A binder for this site must cover exposed hydrophobic side chains while accommodating the charged residues scattered among them, which are costly to strip of water without a partner. The site is a mostly helical surface, with adjoining loops, on an AMP-dependent synthetase/ligase domain-containing protein from Streptosporangiaceae, and the binder is a 124-residue nanobody. Every structure here is computed, and every change in binding is a prediction rather than a measurement.

Target sequence: MRALAAAVRKISPGRSDRIALLCPGTMRSHHIRHAILAAGAEAVQVSPLMSVDEIMRLLLDSGAVVMLCHRDMITLGSQAARMAGIRLFTIGPPSSAPGSDGRLEDLAEALVATAKG

Starting nanobody: QVQLQESGGGLVQAGGSLRLSCAASEHTSGTVTLGWFRQAPGKEREFVAAILVLDGTTYYADSVKGRFTISRDNAKRTQYLQMSSLKPEDTAVYYCAAIVRRESGRRSYGLEYWGQGTQVTVSS

Folding the sequences together gives this model.
């Protein structure tokens, strides 16, 4: 939890920043949402059932500055985020698929490694 | 403030072609996406096509892939939607759009600019 929250703060350091979350699976979504809140940010829940137009409009209307997107949703999330002009980071198991600015868990691991001492 | 103006709509027979144009009244820094949307009577507005300013990547709704092409001419501040193999279900008011990102301190926000729309009617 603390490492994920630190990674979220690195991605979006503004207090009360809005972070969109596109993540299927109730337990997984709740876990990441908790990390967003622990980072001092606000979560904008994005339904996996929404069209690209609906997601893009939600991103613009909410003022989301970045999207966290499960790798299984990368095609939909990447299109919506790029059209809205925001960065996207993946969550979930590692993947070589293009379409993101990085993986949240990799950032968290790197921050833990740097903070050892 | 930028204003967008569509042109090129009209009545066309099924199987025909039309080219829509959308001119911007001025240059707008921070534009990230140029696009087209459409709305048929009694339906919600739907995405048609977009082109990203940064790298020219294009996106299309599945219903128009292979038939419609979005392009732009930066010197003229104009984007185009070339429509071919038109079907009656393509009948709608077509809107061009520009999506702009602004920065204010550390905050980022999006703005949408829309044209007034141009009617495309495809007869069977």
């Amino acid at each position: 939890m603390r490492a994920l929250a630190a990674a979220v703060r690195k991605i979006s350091p503004g207090r009360s920043d809005r972070i969109a979350l596109l993540c299927p699976g109730t337990m997984r979504s709740h876990h990441i949402r908790h990390a967003i809140l622990a980072a001092g940010a606000e979560a904008v829940q994005v339904s996996p059932l929404m069209s690209v137009d609906e997601i893009m409009r939600l991103l613009l209307d909410s003022g989301a500055v970045v999207m966290l997107c499960h790798r299984d949703m990368i095609t939909l999330g990447s299109q919506a985020a790029r059209m809205a002009g925001i960065r996207l980071f993946t969550i979930g198991p590692p993947s070589s698929a293009p379409g993101s600015d990085g993986r949240l868990e990799d950032l968290a691991e790197a921050l833990v490694a740097t903070a050892k001492g | 403030q930028v204003q967008l103006q569509e042109s090129g709509g009209g009545l066309v027979q099924a199987g025909g072609s039309l080219r829509l144009s959308c001119a911007a009244s001025e240059h707008t820094s921070g534009t990230v996406t140029l696009g087209w949307f459409r709305q048929a009577p009694g339906k919600e507005r739907e995405f048609v096509a977009a082109i990203l300013v940064l790298d020219g990547t294009t996106y299309y709704a599945d219903s128009v892939k292979g038939r419609f092409t979005i392009s732009r001419d930066n010197a003229k501040r104009t984007q185009y939607l070339q429509m071919s193999s038109l079907k009656p279900e393509d009948t709608a008011v077509y809107y061009c759009a520009a999506i702009v990102r602004r920065e204010s301190g550390r905050r980022s926000y999006g703005l949408e600019y829309w044209g007034q729309g141009t009617q495309v009617t495809v007869s069977s």

Residues are numbered sequentially along each chain, without an antibody numbering scheme. In the starting model, the binder's T33, F47, A50, L52 and Y59 surround target M83, while its I99 rests on target M56 and L60. Binder D55 and E112 form salt bridges with target R82 and R57, respectively. Each variant is compared with the parent, the best design so far, which at first is the starting nanobody.

R106E, in CDR3, is predicted to be neutral. The arginine only grazes target G14, R15 and D17, and the glutamate remains loosely beside the last two. Indifference to a charge reversal suggests a position largely exposed to water.

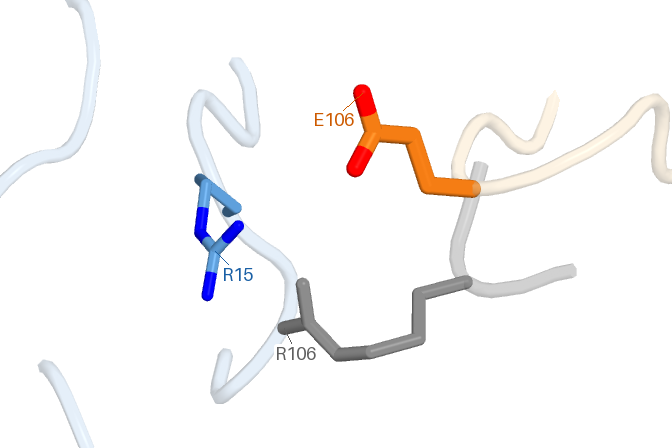
R106E beside target R15, with the old side chain gray, the new one orange and target residues blue. These views use one predicted model apiece and draw its polar contacts as dashes; the text follows the consensus of the predictions, so the two can differ.

With V32M+T57I, the modelled interface deteriorates. In CDR1, valine lies against target G85, which methionine hardly reaches; in CDR2, isoleucine loses threonine's faint contact with target R82. Some packing is gained elsewhere, but binder L52 leaves target R82 and M83, and the D55 salt bridge breaks. Either substitution could be responsible.

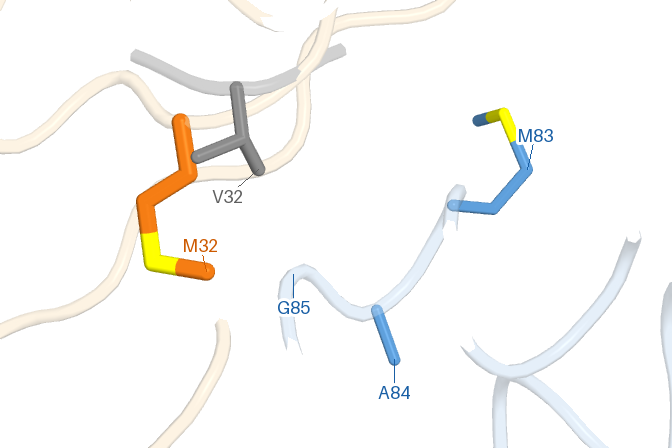
V32M near target M83, A84 and G85.

T57F is predicted to be strongly deleterious. The threonine's slight contact with target R82 disappears, and the ring finds no lasting partner. So small a change in contacts does not explain so large a penalty.

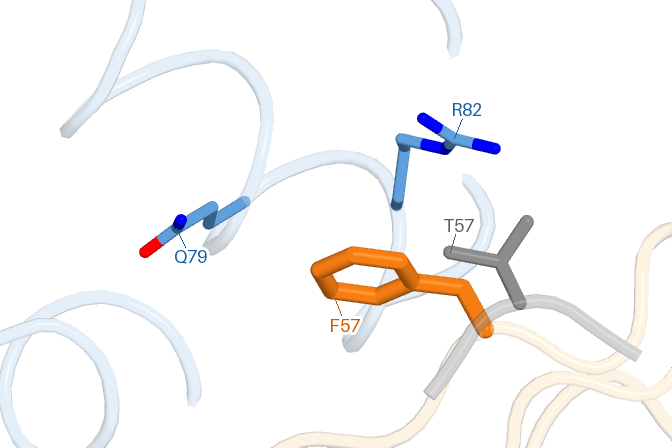
T57F near target Q79 and R82.

For Y59W, in CDR2, predicted affinity is lower. Tryptophan keeps tyrosine's contacts with target Q79 and M83 and adds R82, but binder L52 loses its hold on M83. The larger ring may gain its contact at a neighbor's expense.

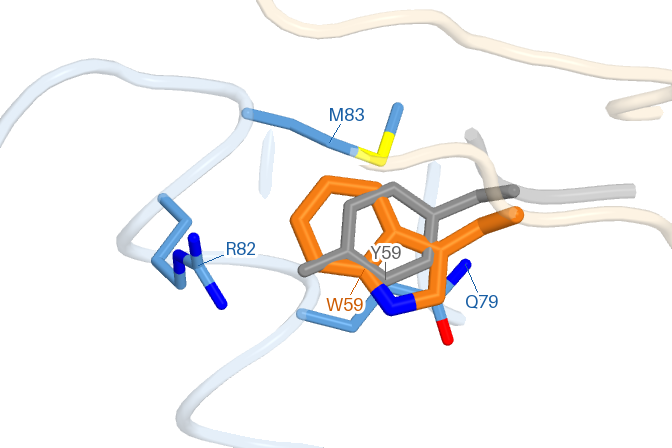
Y59W with target Q79, R82 and M83.

L52F+D55Y is predicted to be damaging. Phenylalanine keeps leucine's contact with target R82 but trades M83 for G85, while tyrosine gives up the salt bridge to R82 and engages nothing steadily. Packing rearranges elsewhere, and binder R101 loses its hydrogen bond to the target A84 backbone. The lost polar interactions may outweigh what the rings supply.

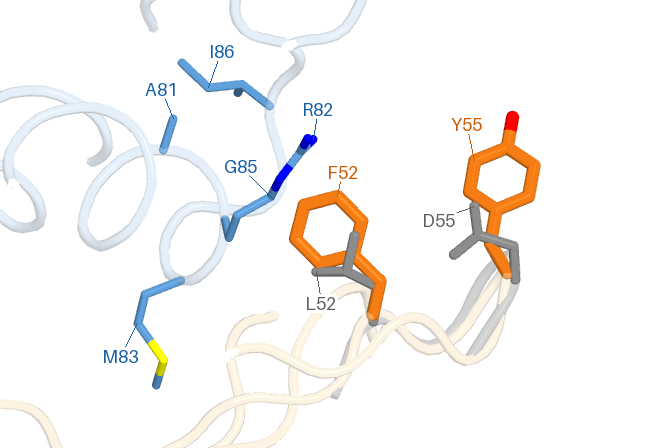
L52F+D55Y near target R82, M83 and G85.

R106L+R107N is predicted to be tolerated, without benefit. Leucine loses the light contacts around target R15, and asparagine brushes target D17 where arginine had no steady partner. Binder F47 gains packing on target D53, but the parent stays.

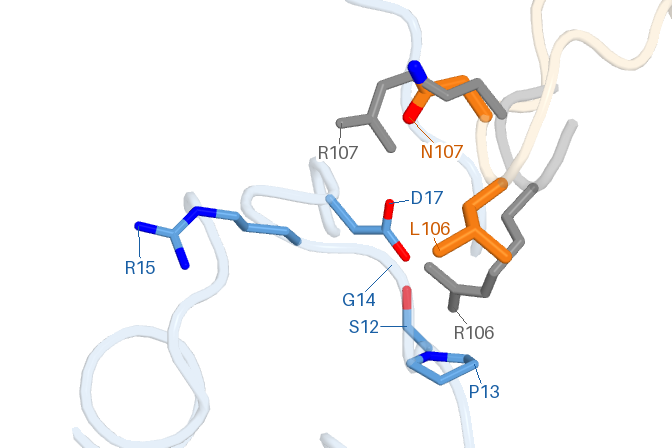
R106L+R107N beside target G14, R15 and D17.

R101N+R106Y gives a lower predicted affinity. In CDR3, R101 hydrogen-bonds to the target A84 backbone and lies against G85; asparagine bonds to the G85 backbone instead. Tyrosine reaches target K10 and I11, and the binder shifts, pairing its R107 with target D17. Meanwhile binder V32, F37 and I99 lose contact with target G85, D53 and M56, respectively. Gains at the edge apparently fail to repay losses at the center.

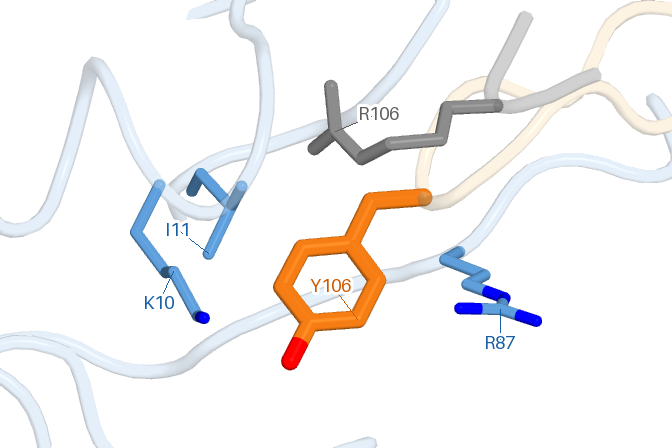
R106Y with target K10, I11 and R87.

The modelled interface deteriorates sharply with E103S+G110S. In the parent's CDR3, E103 has no steady partner and G110 merely skims target L60, yet the variant cannot be placed reliably on the target. Direct contacts do not account for this; a change in loop shape might.

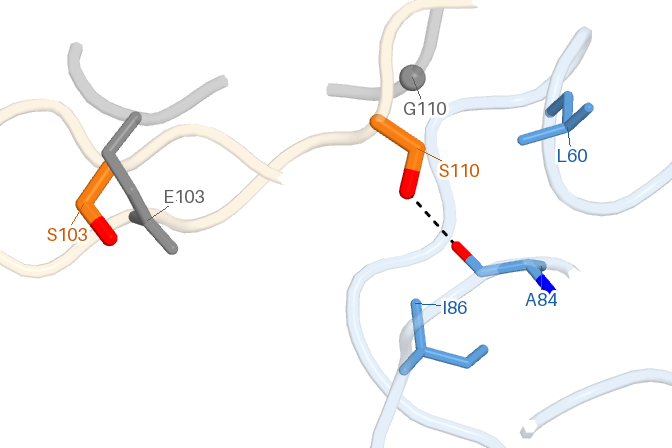
G110S+E103S near target L60, A84 and I86.

R106N leaves predicted affinity about the same. Asparagine drops the arginine's glancing contacts with target G14, R15 and D17, again suggesting that they contribute little.

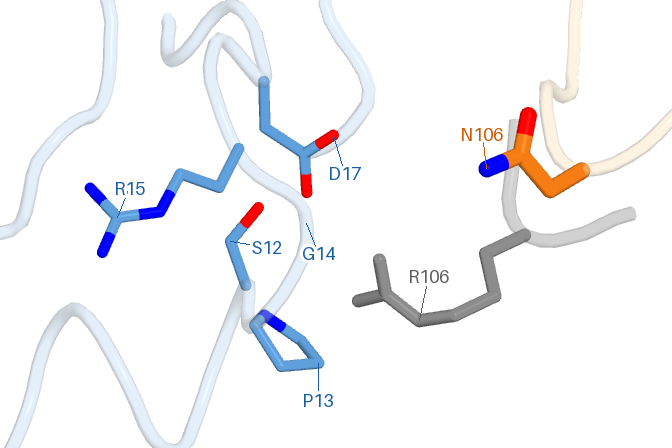
R106N beside target G14, R15 and D17.

R101I+G110I is predicted to be severely damaging, and no dependable binding geometry emerges. Isoleucine at 101 cannot make arginine's side-chain hydrogen bonds near target A84, and at 110 it puts a branched group close to target L60. The two effects cannot be separated.

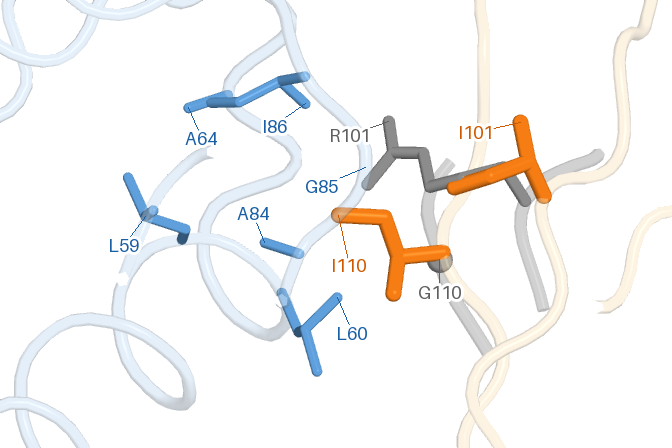
R101I+G110I laid onto the parent's pose, near target L60, A84, G85 and I86.

R106F is predicted to be neutral. Of the target residues that arginine brushes, the ring retains only a slight contact with D17, so it seems to find little surface to bury.

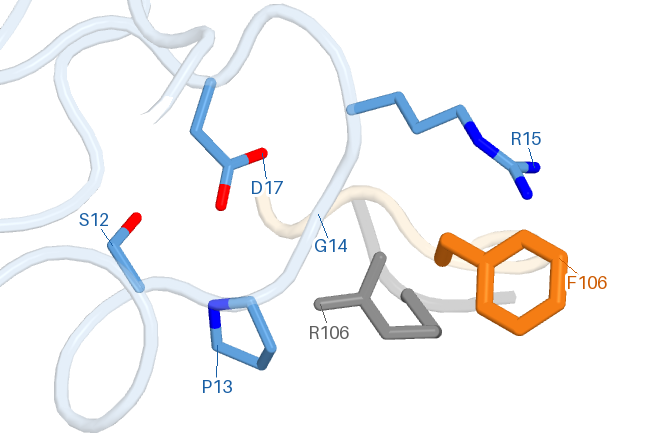
R106F beside target G14, R15 and D17.

T33M, in CDR1, is predicted to be tolerated, with no gain over the parent. Threonine both packs against target M83 and hydrogen-bonds to its backbone, whereas methionine only packs; binder I99 also loses target M56. The larger nonpolar side chain may compensate, or the hydrogen bond may be worth little.

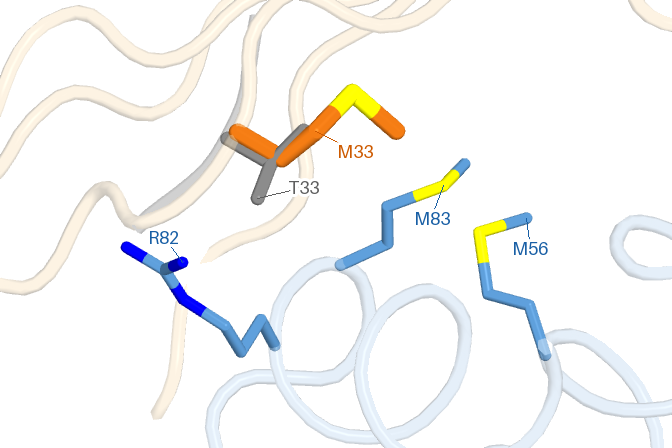
T33M with target M56, R82 and M83.

Predicted affinity is much lower for R101Y+G110Q. The arginine at the target A84 backbone and the glycine beside target L60 are both replaced, and the model settles on no trustworthy arrangement. Serine, isoleucine and glutamine at 110 all accompany this result, suggesting that the loop needs glycine's small size or backbone freedom, although none is tested alone.

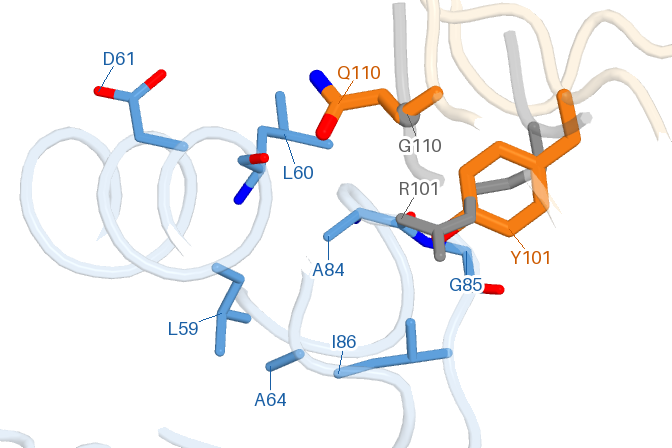
R101Y+G110Q laid onto the parent's pose, near target L60, D61, A84 and G85.

V32T+E112K is predicted to be highly deleterious, and the binder's position becomes uncertain. In the parent, V32 covers target G85, while E112 in CDR3 pairs with target R57 and rests on L60. Lysine would confront R57 with a like charge, a plausible cause, though the more polar threonine may contribute.

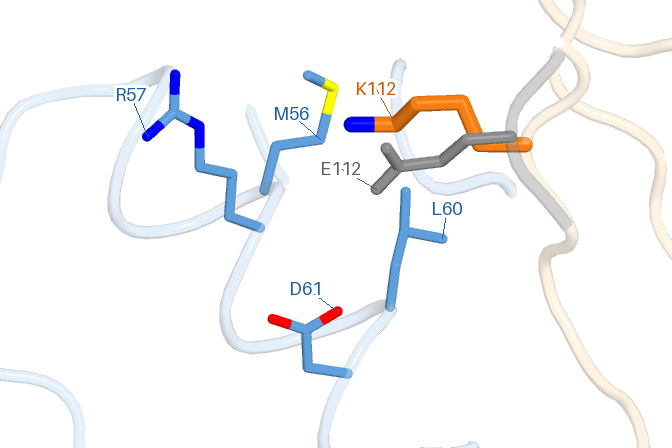
E112K near target M56, R57, L60 and D61.

With Y59D, the modelled interface improves. Tyrosine's packing on target Q79 and M83 gives way to an aspartate that lies against target R82 and takes over the salt bridge from binder D55. Binder T33 gains a hydrogen bond to the R82 backbone, and framework F37 reaches target V52 and M83, although binder L52 and E112 lose contact with target M83 and L60, respectively. Set beside Y59W, this suggests that a short side chain of complementary charge suits the position better than a ring. Y59D becomes the parent.

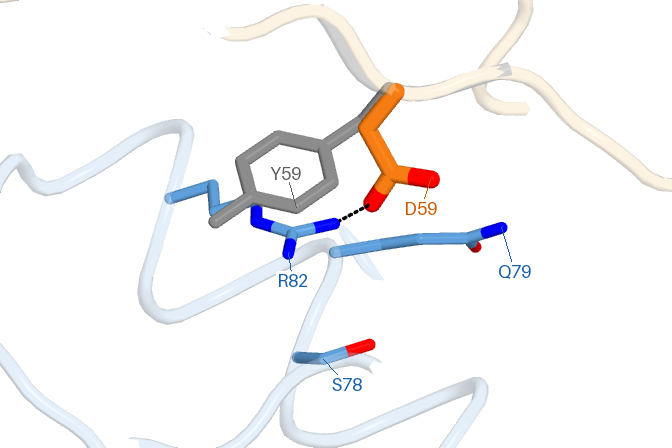
Y59D with target S78, Q79 and R82.

A50L, in CDR2, is predicted to be beneficial. In the new parent, alanine scarcely reaches target M83, whereas leucine packs against Q79, R82 and M83, the residues around the space the tyrosine vacated. Filling that space probably outweighs the loss of binder T33's hydrogen bond to the M83 backbone and of D59's packing on R82. The D59 salt bridge survives, and binder E112 regains target L60. The parent now carries A50L+Y59D.

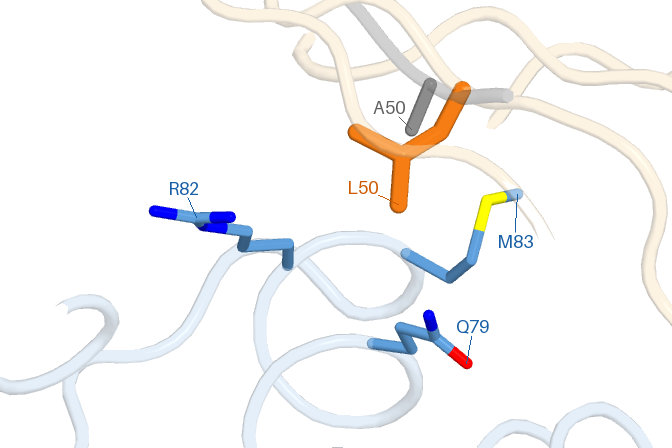
A50L with target Q79, R82 and M83.

G35R, in CDR1, makes the modelled interface deteriorate steeply, leaving no credible placement. The glycine lies just within reach of target M83, among the binder residues that enclose it. Arginine would probably crowd this region and bury an unpaired charge.

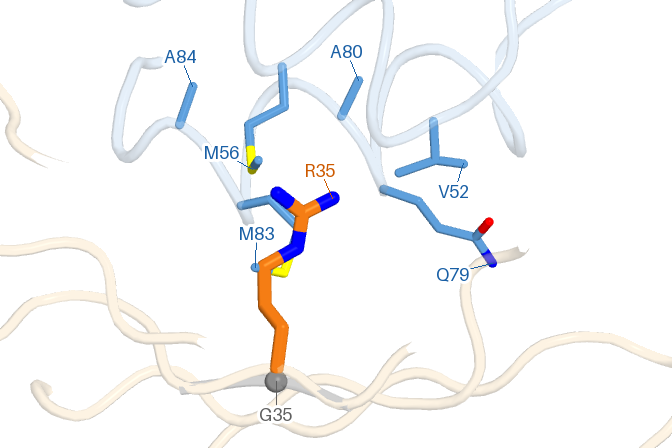
G35R laid onto the parent's pose, near target V52, M56, Q79 and M83.

I99V+E112L, both in CDR3, is predicted to be advantageous. Valine keeps isoleucine's contacts with target L60, M83 and A84 but releases M56, which the new leucine and binder F37 now cover. Leucine also packs against target R57 and L60, giving up glutamate's salt bridge to R57 but removing its like-charge encounter with target D61. Nonpolar coverage seems to be worth more here than the ion pair, though neither substitution can be credited alone. Both are carried forward.

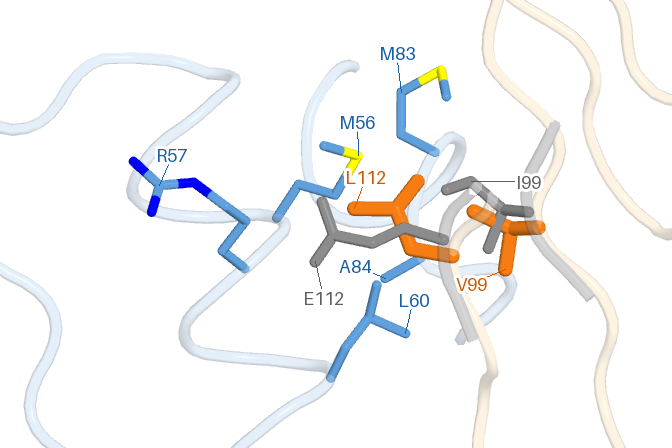
I99V+E112L with target M56, R57, L60, M83 and A84.

The best design overall is A50L+Y59D+I99V+E112L, with a confidently modelled interface and a predicted affinity far higher than at the start.

Final nanobody: QVQLQESGGGLVQAGGSLRLSCAASEHTSGTVTLGWFRQAPGKEREFVALILVLDGTTDYADSVKGRFTISRDNAKRTQYLQMSSLKPEDTAVYYCAAVVRRESGRRSYGLLYWGQGTQVTVSS

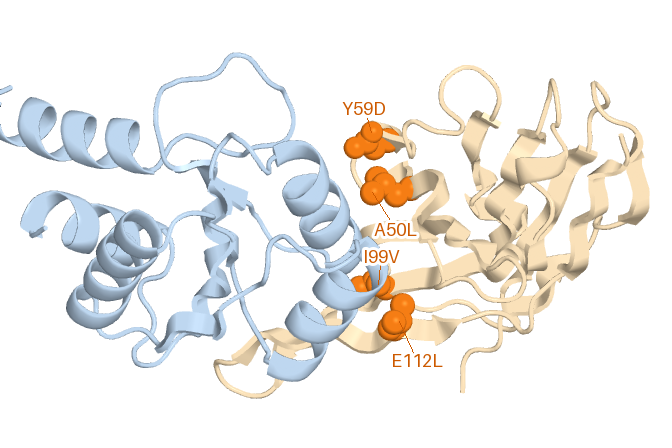
The final complex, with the target pale blue, the binder pale orange and side chains that differ from the start as orange spheres.

The predictions favor a closely fitted nonpolar surface over target M83, M56 and L60. Binder F37, F47 and L50 enclose M83 together with T33, while the aliphatic V99 and L112, helped by framework W114, cover the neighboring patch. The polar border calls for a short acidic side chain at binder 59, which in the final model pairs with target R82 and hydrogen-bonds to Q79. They also favor keeping binder L52 against R82 and binder R101 at the target A84 backbone. Binder 106 accepts varied chemistry and offers no predicted gain.

The predictions disfavor arginine in place of binder G35, larger hydrophobic residues at 57 and tryptophan at 59. On the weaker evidence of paired substitutions, they also argue against replacing G110, putting rings at 52 and 55, or placing a positive charge at 112, opposite target R57.